Biochemist: The target is a bacterial thioredoxin-like fold domain-containing protein: MKHKVIVRIFALPMVACDPGKTWKAAAEMMARRLKDRYGDAVQVEFVEIFAPESFQYPEILALLQNDQAPPFVTLNGKLIQSGGKLSERAIRTVIEELLTCTNGAKSALETVSLS

The starting nanobody, numbered sequentially along its chain, is: QVQLVESGGGLVQPGGSLRLSCAASGSILNFLPMGWYRQAPGEQRESVASMTILGTTNYADSVKGRFTISRDNAKNTVALQMNSLKPEDTAVYYCHAYRIDGDDDIQYWGQGTQVTVSS

All structures and binding effects here are computed estimates that experiments would have to confirm.

In the first round, could the binder change L54→H weaken the interaction?

Structural biologist: Yes, it is predicted to weaken it greatly. L54, in CDR2, rests against V94, E97 and L98 on a target helix, and with histidine the binder cannot be placed reliably. A polar ring probably suits this largely greasy patch poorly. The starting design remains the current lead.

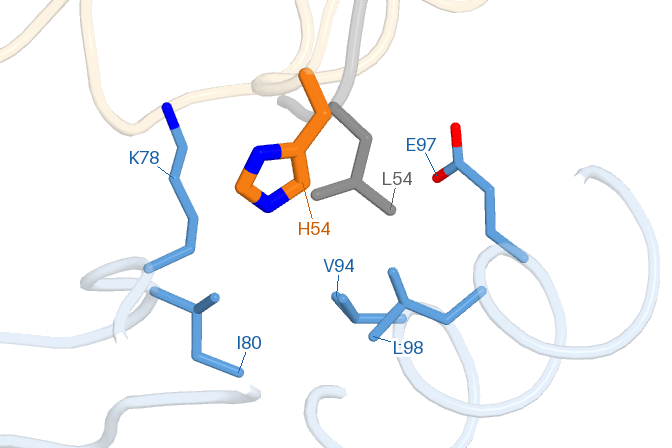
L54→H near target K78, I80, V94, E97 and L98, with the old side chain gray, the new one orange and target residues blue. In every panel, a dashed line is a polar contact in that particular model; the description keeps to bonds found in a majority of the models.

Biochemist: Can you tell me whether N30→A + P33→K improves or worsens binding?

Structural biologist: It improves predicted binding. In CDR1, N30 only grazes target K78, whereas A30 sits against target Q81. Binder position 33 has no steady contact either way. The pose shifts, and binder L29 replaces F31 against target L79. Alanine may fit the strand more snugly, but neither change is tested alone. Both enter the current lead.

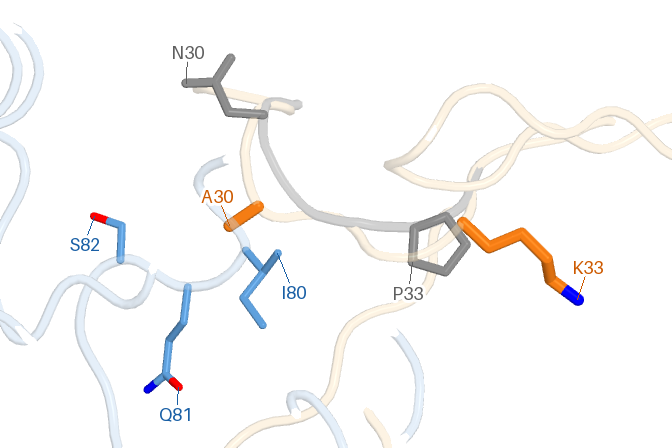
N30→A + P33→K, with target I80, Q81 and S82.

Biochemist: Give me a verdict on L54→I + D101→G: tighter, looser or the same?

Structural biologist: Much looser, as modelled. Isoleucine keeps target E97 and L98 but loses V94, suggesting that shape matters as well as greasiness. In CDR3, glycine gives up D101's faint touch on target G84 and K85. Either loss could be responsible, and neither change is kept.

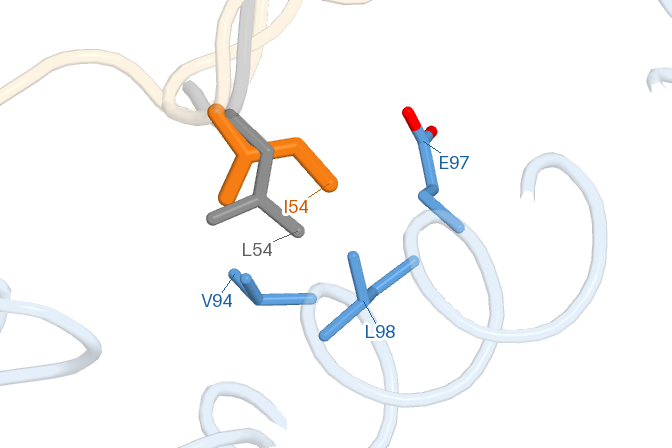
L54→I, with target V94, E97 and L98.

Biochemist: Will the target be bound less tightly after T56→N?

Structural biologist: No, about equally tightly in the prediction. Threonine and asparagine both hydrogen-bond to target E97 from CDR2, so either donor seems to serve. The current lead keeps threonine.

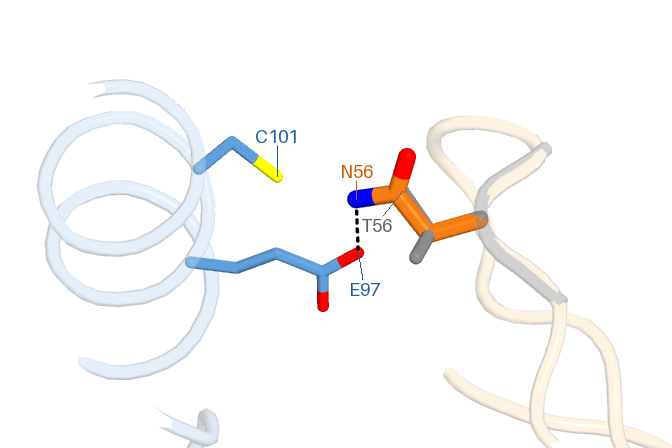
T56→N, with target E97 and C101.

Biochemist: Which direction does binding move with I100→K?

Structural biologist: Sharply downward, by the computed estimate. I100 in CDR3 lies against target R89 and A90, and the lysine variant has no dependable pose. It probably suffers from trading a hydrophobic contact for a positive charge beside an arginine. I100 stays.

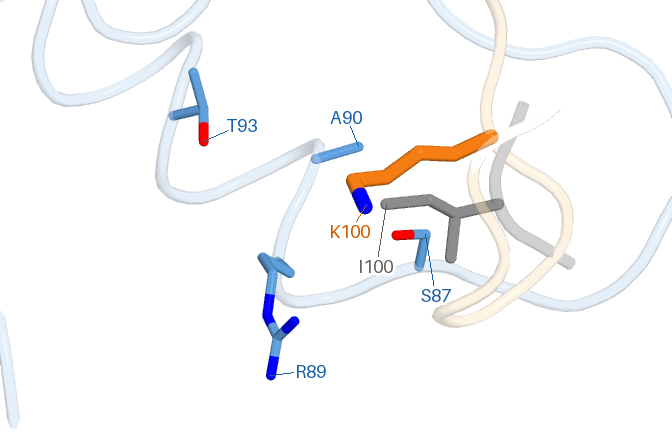
I100→K, with target S87, R89, A90 and T93.

Biochemist: Could I53→W + I100→D weaken the interaction?

Structural biologist: Yes, the predicted loss is large. I53 in CDR2 nestles against target I80 and V94, and its backbone hydrogen-bonds to target K78. The variant's placement is uncertain. Tryptophan may be too bulky, and aspartate, though opposite in charge to target R89, may not replace I100's packing. Their effects can't be separated, and both are dropped.

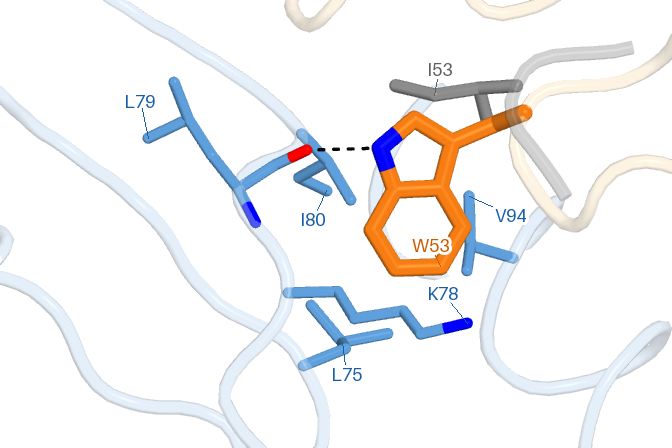
I53→W, with target L75, K78, L79, I80 and V94.

Biochemist: Does A30→P + I100→R improve or worsen binding?

Structural biologist: It is expected to worsen it severely. A30 meets target Q81 and I100 meets target R89 and A90, but no trustworthy arrangement emerges once they are replaced. Proline could strain CDR1, and arginine could repel target R89. The current lead is unchanged.

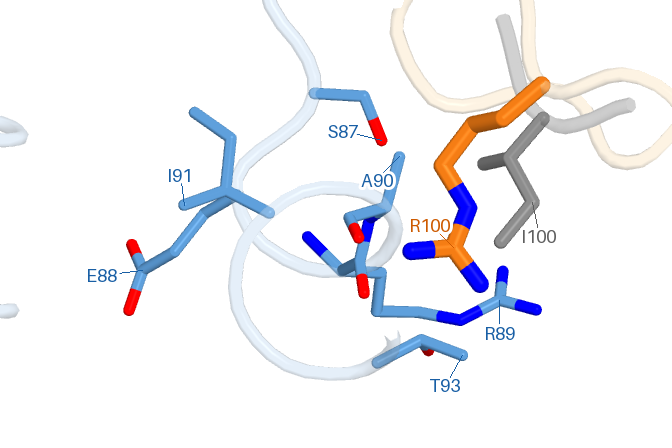
I100→R, with target residues including R89, A90 and T93.

Biochemist: What is your verdict on Q107→D?

Structural biologist: Tighter, in the prediction. Neither residue at this CDR3 position touches the target steadily, so the contacts don't explain the gain. D107 joins the current lead.

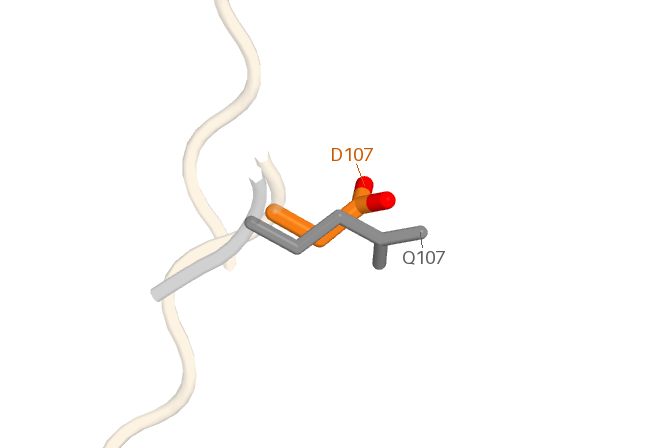
Q107→D, with no target residue close enough to draw.

Biochemist: With that in place, will the target be bound less tightly after T56→N?

Structural biologist: No, modelled binding is again about equal. The amide takes over the hydroxyl's hydrogen bond to target E97, as before. T56 stays.

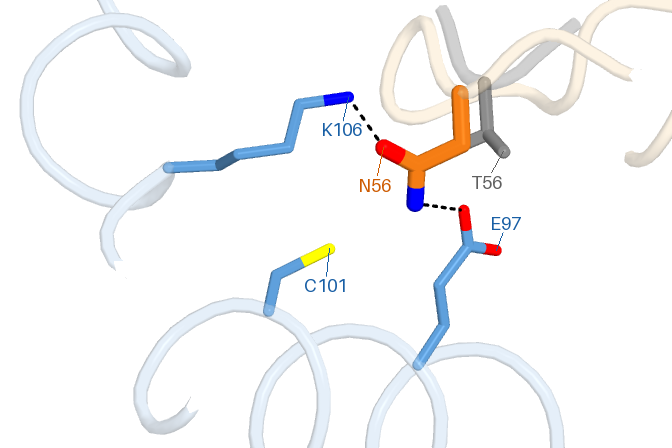
T56→N, with target E97, C101 and K106.

Biochemist: Which way does binding move with R99→N?

Structural biologist: It is predicted to stay roughly flat. R99 in CDR3 only brushes target G83, and asparagine makes no lasting contact, so there seems little to lose. Meanwhile, binder A30 replaces L29 against target L79. The current lead keeps R99.

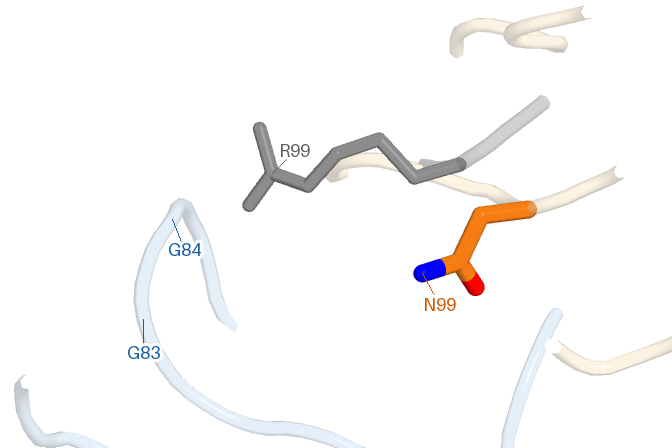
R99→N, with target G83 and G84.

Biochemist: Could G102→L weaken the interaction?

Structural biologist: Yes, it is expected to weaken it greatly. The backbone of G102 in CDR3 hydrogen-bonds to target S87 and to the backbone of target K85. Leucine keeps only the S87 bond. Binder D101 also loses its bond to the K85 backbone, and A30 leaves target Q81. Glycine's small size and flexibility probably let the two loops meet closely, and it is retained.

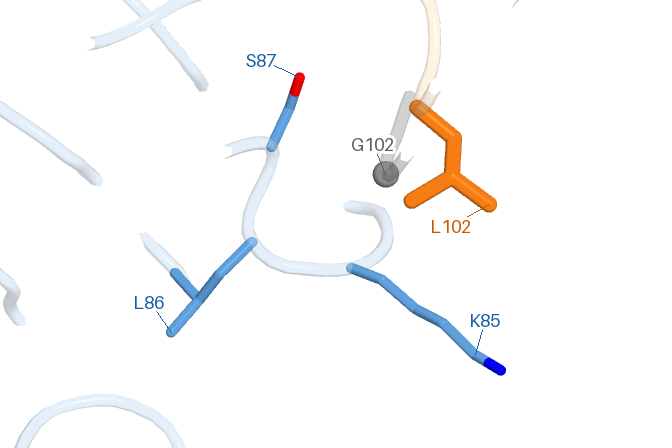
G102→L, with target K85, L86 and S87.

Biochemist: Can you tell me whether D101→E improves or worsens binding?

Structural biologist: It worsens computed binding. Aspartate hydrogen-bonds to the backbone of target K85, while glutamate holds no steady contact. The charge is identical, so the extra carbon probably misplaces the carboxylate. D101 stays.

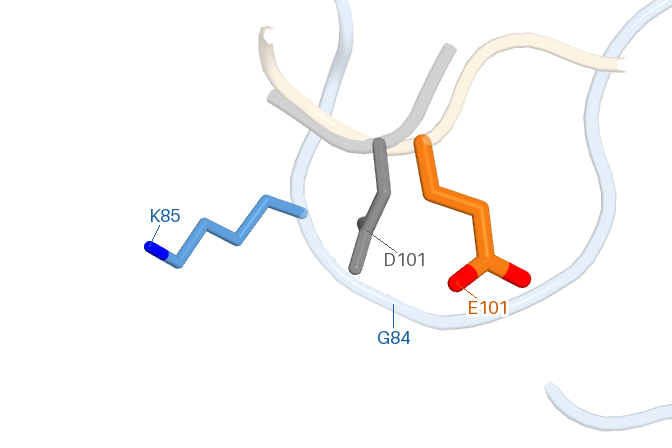
D101→E, with target G84 and K85.

Biochemist: Tighter, looser or the same with Y98→R + G102→D?

Structural biologist: Far looser, as predicted. In CDR3, Y98 skims target R89, and arginine loses even that. D102 hydrogen-bonds to target S87 and the E88 backbone, but both bonds to the target K85 backbone disappear. The pose shifts, bringing binder A30 onto target I80 and binder L54 onto target K78. Those gains apparently don't compensate, though either change could contribute. Neither is kept.

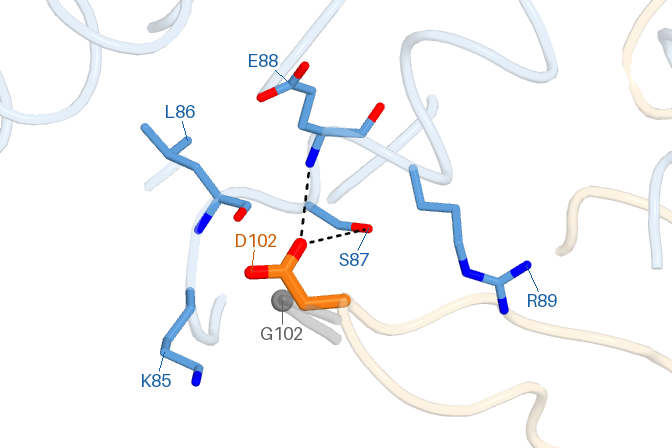
G102→D, with target K85 through R89.

Biochemist: Will the target be bound less tightly after D104→W?

Structural biologist: Yes, less tightly in the model. Both residues make only glancing contact with target R89 from CDR3, so the contacts offer little explanation. Losing a negative charge near that arginine may matter. The current lead keeps D104.

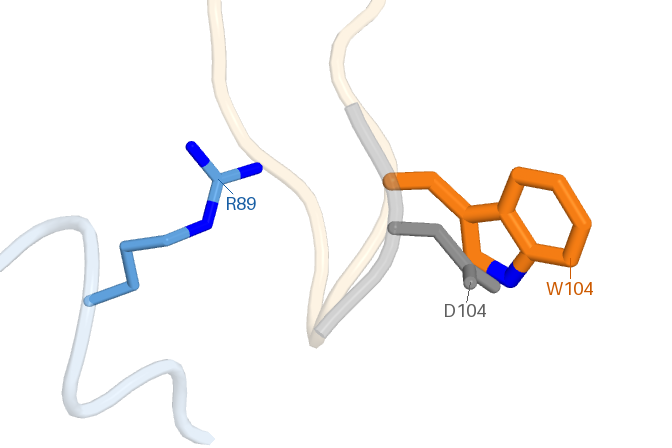
D104→W, with target R89.

Biochemist: Which direction does binding move with L29→H?

Structural biologist: Upward, by prediction. L29 in CDR1 leans on target L79, whereas histidine just grazes target S82. However, binder A30 gains target L79 and I80, and binder L54 gains target K78. The benefit may come from those residues settling against the strand. H29 enters the current lead.

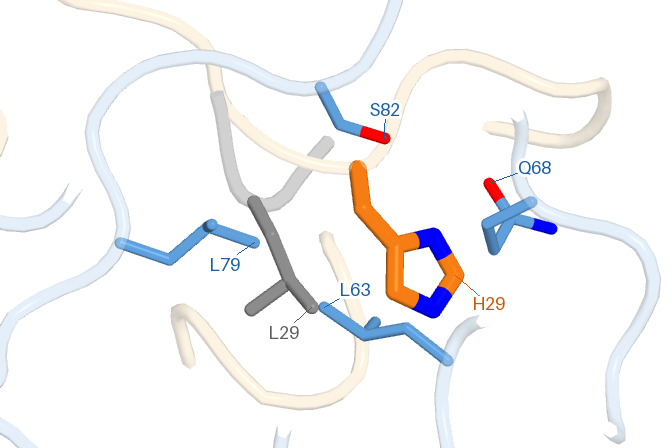
L29→H, with target L63, Q68, L79 and S82.

Biochemist: Could G55→M + D103→G weaken the interaction?

Structural biologist: Yes, the computed drop is steep. G55 in CDR2 has no steady contact, while D103 in CDR3 hydrogen-bonds through its backbone to target R89. The variant has no convincing pose. Removing one glycine and adding another could disturb either loop's shape, but this round can't tell which. Both changes are discarded.

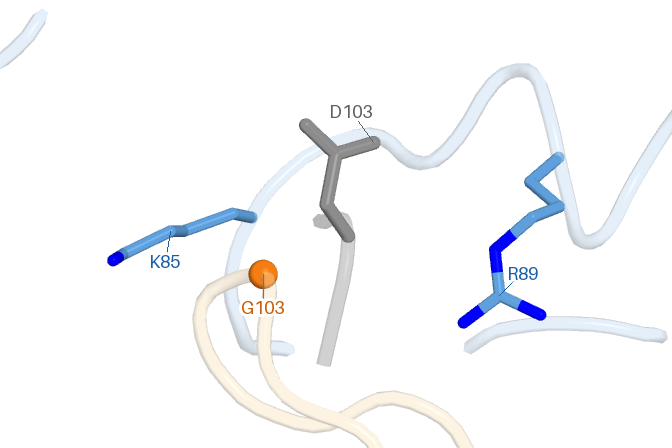
D103→G, with target K85 and R89.

Biochemist: Which design comes out best overall?

Structural biologist: The one carrying L29→H + N30→A + P33→K + Q107→D. It is predicted to bind far better than the start, with moderate confidence in its interface. Its sequence is: QVQLVESGGGLVQPGGSLRLSCAASGSIHAFLKMGWYRQAPGEQRESVASMTILGTTNYADSVKGRFTISRDNAKNTVALQMNSLKPEDTAVYYCHAYRIDGDDDIDYWGQGTQVTVSS

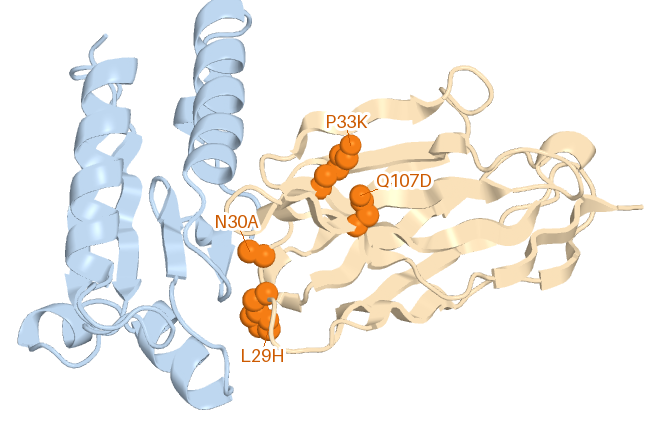
The whole final complex, with the target pale blue, the binder pale orange and the side chains that differ from the start as orange spheres.

Biochemist: What does this target want from a binder?

Structural biologist: The predictions favor aliphatic side chains on its helix and strand: binder I53 on target I80, L54 on target K78, V94, E97 and L98, I100 on target R89 and A90, and L32 on target A90. In CDR1, the small A30 covers target L79 to Q81 when H29 is beside it.

They also favor hydrogen-bond donors facing target E97, namely binder T52 and either threonine or asparagine at 56. In CDR3, they favor the short D101 and a glycine at 102 against the target's K85 to S87 loop, while the D103 backbone and a salt bridge from D105 hold target R89.

On the binder, they disfavor histidine at 54, glutamate at 101, tryptophan at 104, a charge at 100 and a side chain at 102, although only lysine at 100 and leucine at 102 test those last two points in isolation.